# Designing a minibinder against DNA gyrase subunit A, one mutation at a time

The target is DNA gyrase subunit A from Micrococcaceae; the sequence shown may be a single domain of it.

Target sequence: MNHDERQLREELSILEALLQAMDRRGEVFQAIEDSEDVDEAIQRVGQLLGVGAIESRAVLDLQARRLTRDQRRKSAFRANELRSLLLNDL

Starting binder, 80 residues: MSEKEVFEEMLEEAEEMEDVEELEAYLDEFLDTFLDFLEEVEEDEDLSDEEILEGLLAFVRGYRRMQRLIERLAEEEANQ

This is the structural model for those sequences.
């Protein structure tokens, strides 16, 4: 297998894992919540989805970013509410 | 610009970085951009299947290349 074919297979495997994870979000979230650290989460997600560590890491990276983004959106929403209240009082 | 082009431009920028922490933060931005793309896919009925597939493939290629770059730079730091 040449270098380009190997890279394409890796990329497709990651894509398929991401798509499967999106269809099974609750199971993926539970596997991550049950884990004590990143290494355990990689193993549990890999077993759940039938994929290796590279694929599982992509799933974890995306899930972690989604949670962080949701937290920032909630914080921005509350800051805008507070600004609105302060402008009305001042 | 198409989302494929956005992902490809971000990969080019990442390939110029030499600091592991900077690159790791940029990968976070890359993941945010992908999450924006996924929301667009859900909300914008005008995106063709071809445009969606191209964006997904460009993202995954960029993600894997950035991972490899981070690994290489981290290895270089450990050898110093």
């Amino acid at each position: 297998m040449n270098h380009d074919e190997r890279q394409l297979r890796e990329e497709l495997s990651i894509l398929e894992a991401l798509l499967q994870a999106m269809d099974r979000r609750g199971e993926v979230f539970q596997a991550i919540e049950d884990s004590e650290d990143v290494d355990e989460a990689i193993q549990r997600v890999g077993q759940l989805l039938g994929v290796g560590a590279i694929e599982s890491r992509a799933v974890l990276d995306l899930q972690a970013r989604r949670l962080t983004r949701d937290q920032r959106r909630k914080s921005a929403f509350r800051a805008n509410e507070l600004r609105s209240l302060l402008l009305n009082d001042l | 610009m198409s989302e494929k082009e956005v992902f490809e431009e971000m990969l080019e920028e990442a390939e110029e970085m030499e600091d592991v922490e900077e690159l790791e933060a940029y990968l976070d931005e890359f993941l945010d951009t992908f999450l924006d793309f996924l929301e667009e896919v859900e909300e914008d009925e005008d995106l063709s299947d071809e445009e969606i597939l191209e964006g997904l493939l460009a993202f995954v290629r960029g993600y894997r290349r950035m991972q490899r770059l981070i690994e290489r730079l981290a290895e270089e730091e450990a050898n110093q």

The structures and outcomes here are all computed, not measured, so read every statement about binding as a prediction from modelled complexes.

1. The first variant carried D28E, in the binder's helix 2. Per the run, D28E appears to boost binding, so it became the incumbent. The original D28 lay against the target's R65 without a modelled salt bridge. E28 keeps the negative charge on a slightly longer side chain, and it does form a salt bridge with R65. The extra length may make that pairing easier to reach.

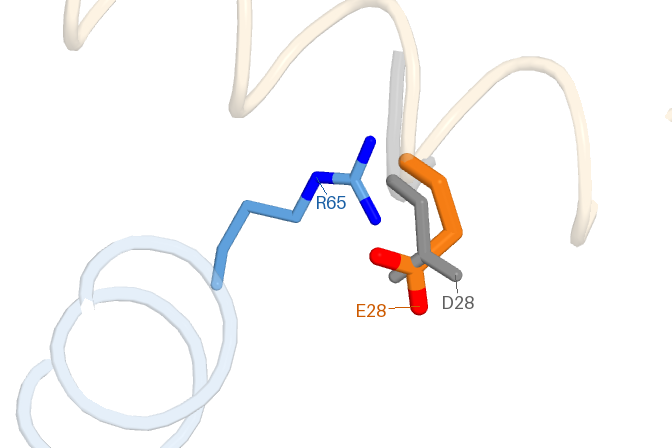
Close-up of D28E, with the old side chain in gray, the new one in orange and target residue R65 in blue. Dashes in these pictures mark polar contacts in a single prediction; the discussion ignores those that don't recur across predictions.

2. Next came R68A, in the binder's helix 3. Set against the target, it was a predicted regression from the incumbent, which stayed in place. R68 had formed a salt bridge with the target's E10. Alanine has no charge and very little reach, and A68 holds no lasting contact with the target. Losing the partner for that acid is the likeliest reason for the drop.

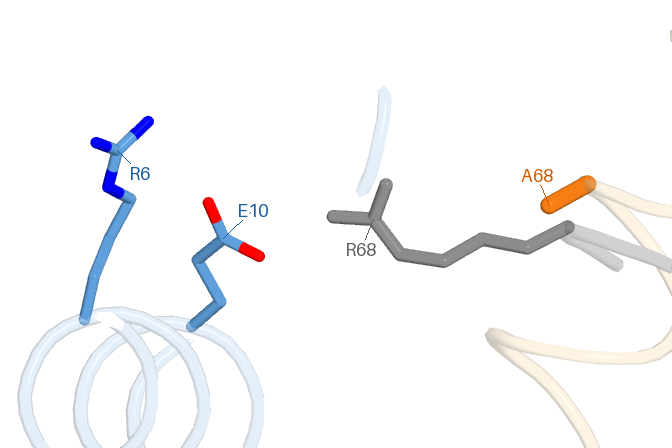
Close-up of R68A, with target residues R6 and E10.

3. This variant paired E42L in helix 2 with V60Y in helix 3. The model suggests that E42L and V60Y together leave affinity for the target far lower than before, and the incumbent stood. E42 had formed a salt bridge with the target's R25, while V60 nestled against the target's E11, I14 and L15. The new complex was not predicted with confidence, so its contacts can't be read. Tyrosine is much bulkier than valine and may not fit, but the pair can't be separated.

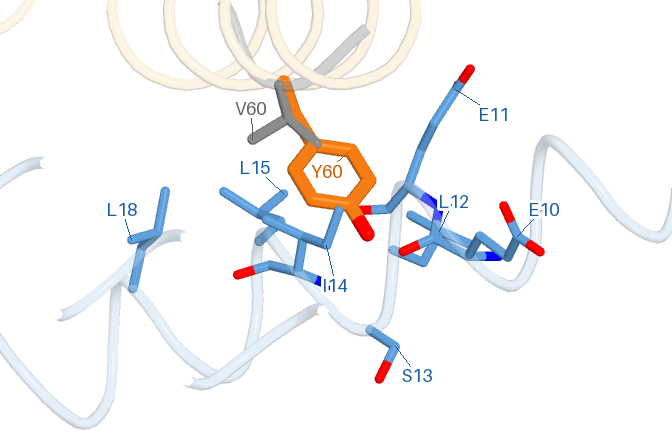
Close-up of V60Y, the variant laid onto the earlier design's pose, with target residues E10, E11, L12, S13, I14, L15 and L18.

4. The next variant changed one residue of helix 3, L57D. Standing against the incumbent, it is predicted to underperform by a wide margin, and it was dropped. The binder's L57 had rested on the target's L15, one greasy side chain against another. No reliable placement came back for the aspartate version. A charged group is a poor match for a leucine, which probably accounts for much of the loss.

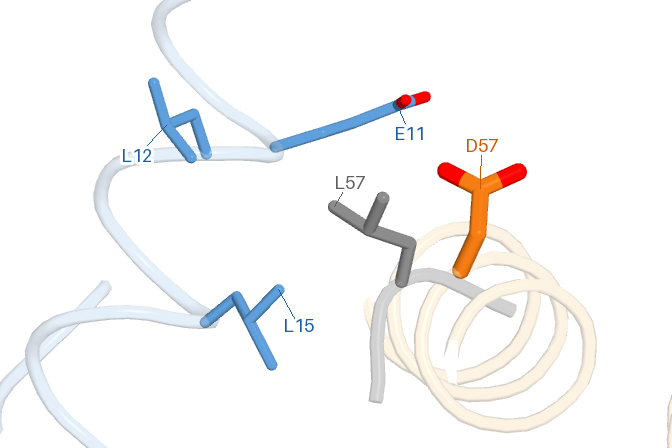
Close-up of L57D, with target residues E11, L12 and L15.

5. Here the mutation was L31Q, in helix 2. The L31Q variant is thought to leave this binder far less able to bind the target, so the incumbent was kept. L31 had touched the target's D61, L62 and R65; Q31 kept only R65. The neighbouring binder residue D32 also lost its packing against R65. Glutamine is polar, and it is probably a weaker partner than leucine for the target's L62.

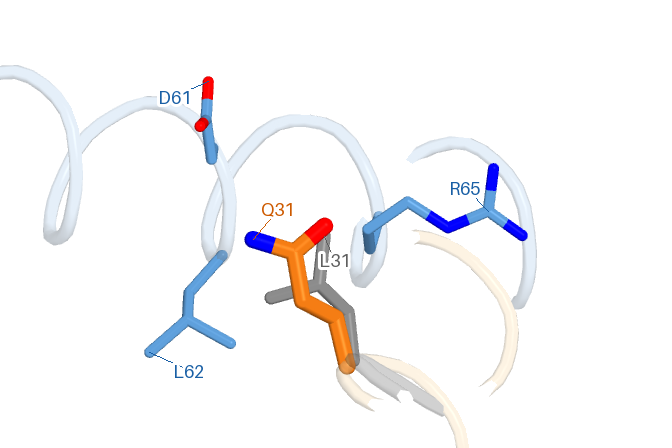
Close-up of L31Q, with target residues D61, L62 and R65.

6. The run returned to binder position 60 with V60I. Per the run, V60I appears to compromise binding severely, and the incumbent remained. Isoleucine is as greasy as valine and only one carbon larger. Even so, the confident placement of V60 against the target's E11, I14 and L15 was lost. With hydrophobicity preserved, size is the natural suspect: there may be little spare room here.

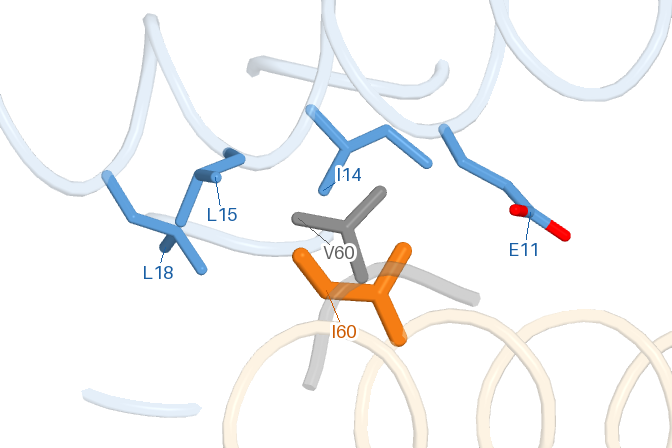
Close-up of V60I, with target residues E11, I14, L15 and L18.

7. The same position was then changed to alanine, V60A. Set against the target, it was a predicted improvement on the incumbent, and it was carried forward. A60 still meets the target's E11, I14 and L15, despite being smaller. Elsewhere the picture was mixed. The side chain of the binder's Y63 gained a hydrogen bond to the backbone of the target's R57, while L31 let go of R65, L38 of M22 and R64 of I14. A tight fit that favours a small side chain would be consistent with this result.

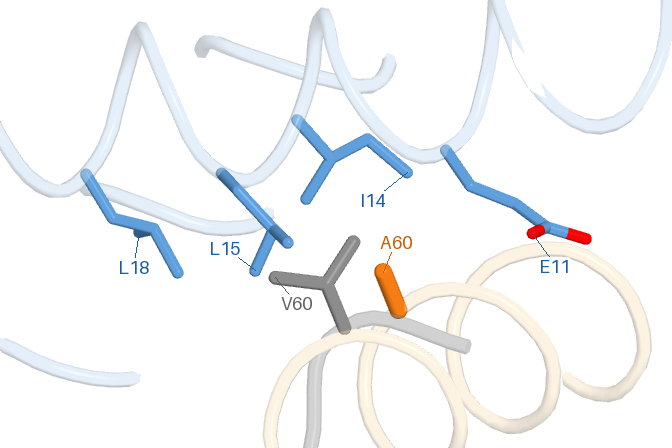
Close-up of V60A, with target residues E11, I14, L15 and L18.

8. This variant combined E28D, which restores the original residue, with L35E, also in helix 2. The model suggests that E28D and L35E together leave affinity for the target lower than before, so the incumbent held. D28 still paired with the target's R65, and its backbone added a hydrogen bond there. L35 had covered the target's L62, R65, R66 and R69; E35 kept L62 and R69 and formed a salt bridge with R66. The binder's L31 gained contact with R65, but D32 lost its packing there and Q67 lost its hydrogen bond to D61. Placing a charge beside L62 may have cost more than the new salt bridge returned, though the two mutations were not tested apart.

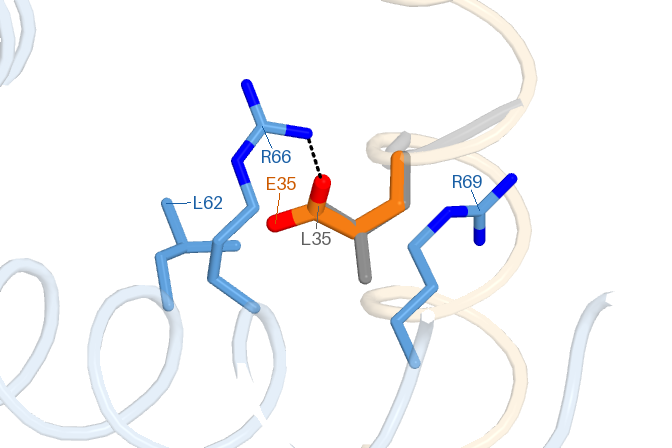
Close-up of L35E, the old binder laid onto the new pose, with target residues L62, R66 and R69.

9. Two helix 3 mutations came together, F59Y and R61G. Standing against the incumbent, the pair is predicted to underperform by a wide margin, and it was set aside. F59 had leaned on the target's L62, whereas Y59 met L18 instead. R61 had lain along the target's E11, which G61 only grazes. The binder's L31 also lost L62. Glycine has no side chain to offer E11, a plausible part of the cost, but the share owed to each mutation is unknown.

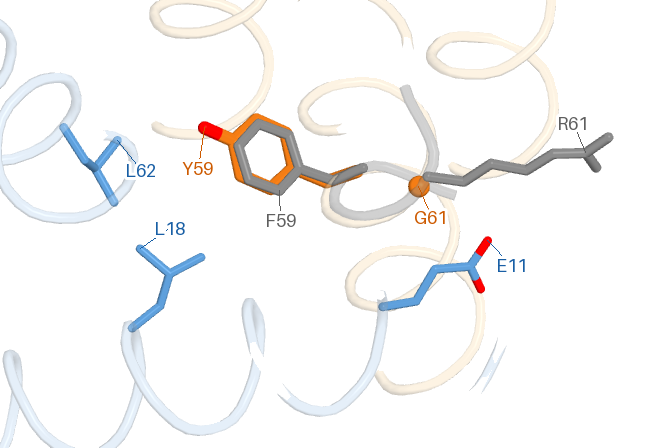
Close-up of F59Y and R61G, with target residues E11, L18 and L62.

10. The next pair was D32S in helix 2 and L57M in helix 3. The D32S and L57M variant is thought to leave this binder far less able to bind the target; the incumbent stayed. D32 had paired with the target's R65, packed against it, and made a backbone hydrogen bond to R69. S32 kept only a hydrogen bond to R65. M57 swapped the target's L15 for L8, E11 and L12, and the binder's Y63 gained I54. Meanwhile L35 lost R69, and E39 lost its salt bridges with R69 and R73. Serine carries no charge to pair with an arginine, which probably hurt, but L57M may have contributed too.

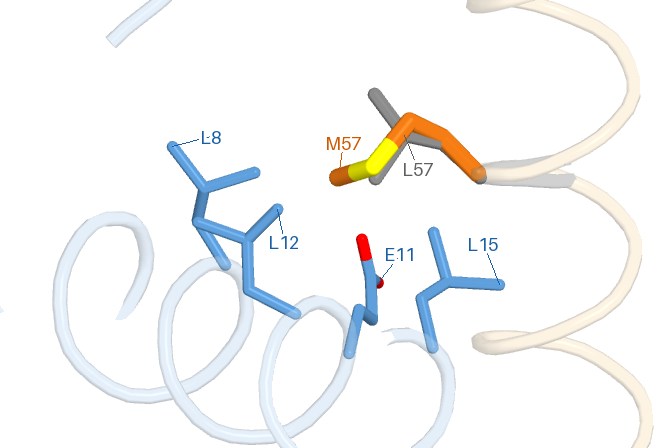
Close-up of L57M, the old binder laid onto the new pose, with target residues L8, E11, L12 and L15.

11. R61D followed, in helix 3. Per the run, R61D appears to compromise binding, and the incumbent was retained. R61 had lain against the target's E11. D61 on the binder still touches that residue, but now sets one negative charge near another. Repulsion between the two acids is the simple explanation.

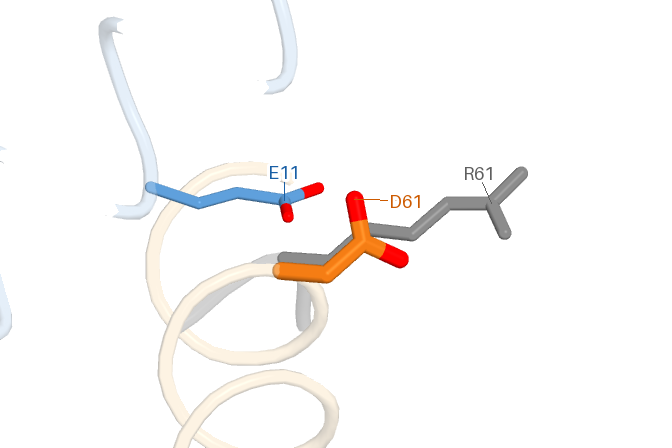
Close-up of R61D, with target residue E11.

12. This variant joined L35K and L38S, both in helix 2. Set against the target, the pair was a predicted regression from the incumbent, and a large one, so nothing changed. L35 had covered the target's L62, R65, R66 and R69, while L38 made only slight contact with R66. Neither new residue could be placed reliably. Lysine brings a positive charge towards three arginines, a likely source of trouble, although L38S can't be ruled out as a contributor.

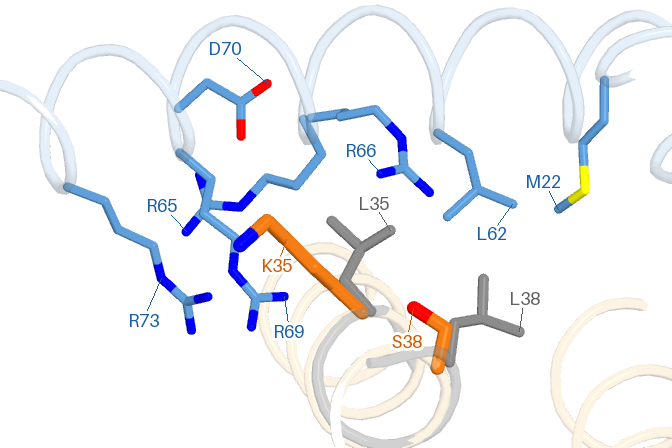
Close-up of L35K and L38S, the variant laid onto the earlier design's pose, with target residues M22, L62, R65, R66, R69, D70 and R73.

13. Position 32 of the binder was changed again, this time alone, as D32W. The model suggests that D32W leaves affinity for the target lower than before, and the incumbent survived. W32 still lies against the target's R65, but the salt bridge there and the backbone hydrogen bond to R69 are gone. The binder's L31 gained R65, while L35 lost R66 and R69. A large aromatic surface apparently did not make up for the missing negative charge.

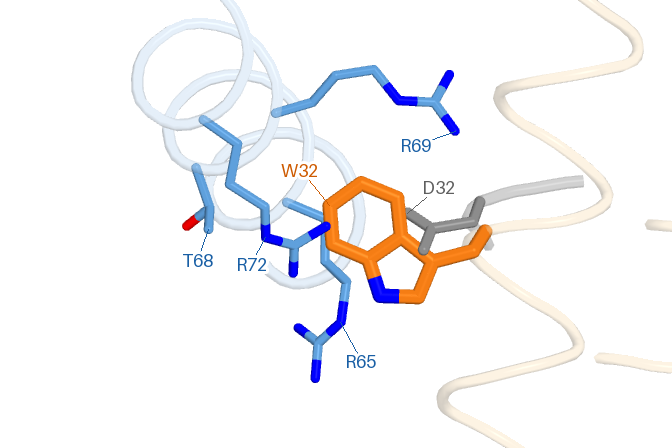
Close-up of D32W, with target residues R65, T68, R69 and R72.

14. Next came R64L and A74E, both in helix 3. Standing against the incumbent, the pair is predicted to outperform it, and it was carried forward. R64 had paired with the target's E10 and touched I54. L64 gives up that salt bridge but lies against E10, E11, I14 and I54. The binder's R68 now pairs with E10, and both Y63 and Q67 reach I54. Leucine is a natural match for the two isoleucines. Position 74 has no lasting target contact before or after, so the contacts don't show what A74E contributed.

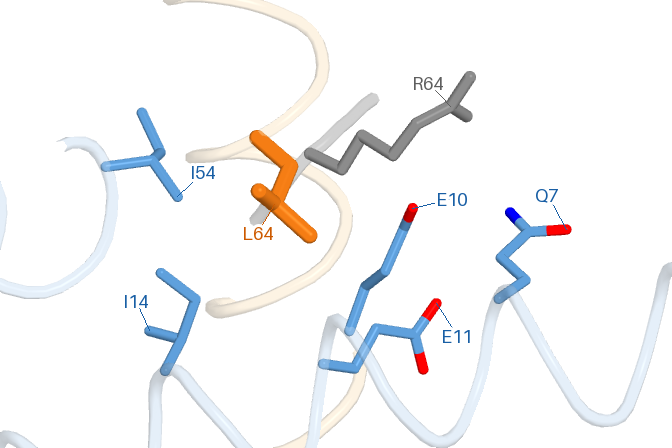
Close-up of R64L, with target residues Q7, E10, E11, I14 and I54.

15. This variant combined D32L in helix 2 with L64N in helix 3. The D32L and L64N variant is thought to leave this binder far less able to bind the target, so the incumbent stood. L32 still touches the target's R65 but loses the salt bridge and the backbone hydrogen bond to R69. N64 keeps I14 and makes a hydrogen bond to E10, but drops E11 and I54. The binder's E28, E42 and L56 gained contacts with R65, R25 and M22 respectively; A60 lost E11, and Y63 lost I54 and its hydrogen bond to the backbone of A58. Swapping a charge for grease at 32, and grease for a polar group at 64, may both have hurt.

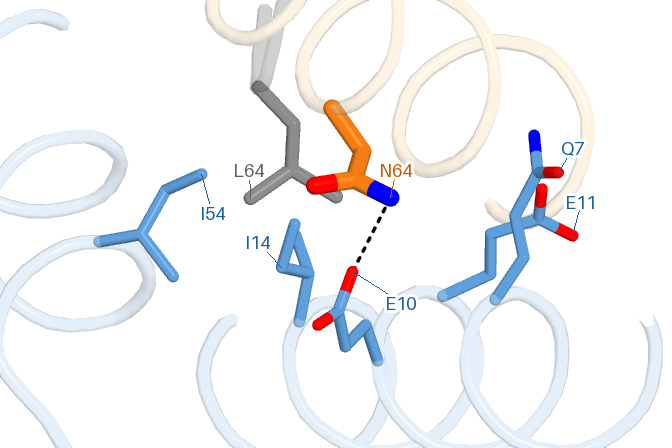
Close-up of L64N, with target residues Q7, E10, E11, I14 and I54.

16. The pair here was E40M in helix 2 and Q67R in helix 3. Per the run, E40M and Q67R together appear to boost binding, and the variant became the incumbent. Q67 had touched the target's I54 and made a hydrogen bond to D61. R67 keeps I54, adds R57 and turns the D61 contact into a salt bridge. That opposite-charge pairing may outweigh having another positive charge close to R57. Position 40 has no lasting target contact in either version, so any effect of E40M is unexplained.

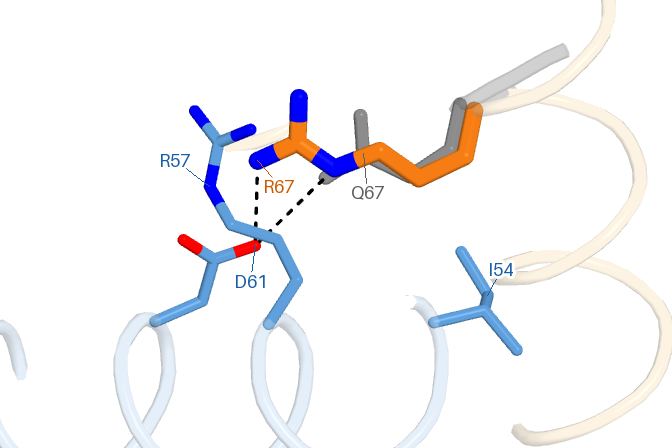
Close-up of Q67R, with target residues I54, R57 and D61.

That last variant is the best design overall, predicted to bind far better than the starting binder. It carries D28E, E40M, V60A, R64L, Q67R and A74E.

Final binder: MSEKEVFEEMLEEAEEMEDVEELEAYLEEFLDTFLDFLEMVEEDEDLSDEEILEGLLAFARGYLRMRRLIERLEEEEANQ

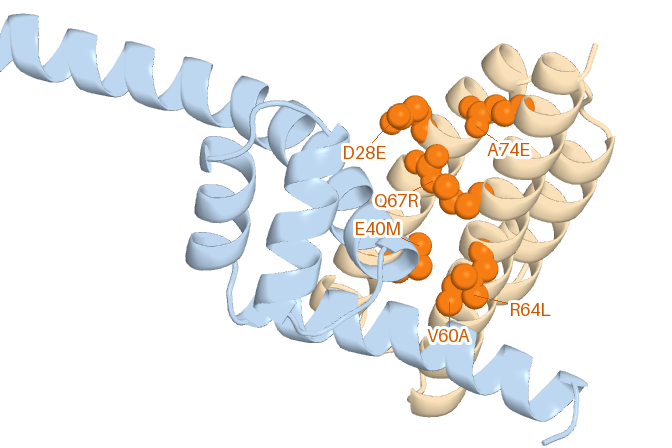
The whole final complex, with the target in pale blue, the binder in pale orange and the side chains that differ from the start as orange spheres.

What does this target want from a binder? The predictions favor acids on helix 2 facing the target's arginines. In the final model, E28 and D32 pair with R65, D36 with R69, and E39 with R69 and R73. Every replacement tried at 32 lost the salt bridge and fared worse, though only tryptophan was tested alone.

Between those charges, the target's leucines and isoleucines favor greasy side chains: L31, F34 and L35 on helix 2, and L56, L57, F59 and L64 on helix 3. The clearest support comes from L31Q and L57D, each tested alone. The evidence at 35, 59 and 64 comes from paired mutations and is less certain. Position 60 favors something small: alanine was predicted to beat valine, while isoleucine alone did far worse.

Helix 3 also favors positive charge near the target's acids, with R68 on E10, R61 near E11 and R67 on D61. Removing R68's charge or reversing R61's was predicted to hurt; the support for R67 comes from a pair. Y63 adds hydrogen bonds and contact with I54, but was never mutated itself.

The predictions advise against extra bulk at 60, polar or charged groups in the leucine contacts, and acids facing E11. Lysine among the arginines also looks risky, though it was tried only alongside another mutation.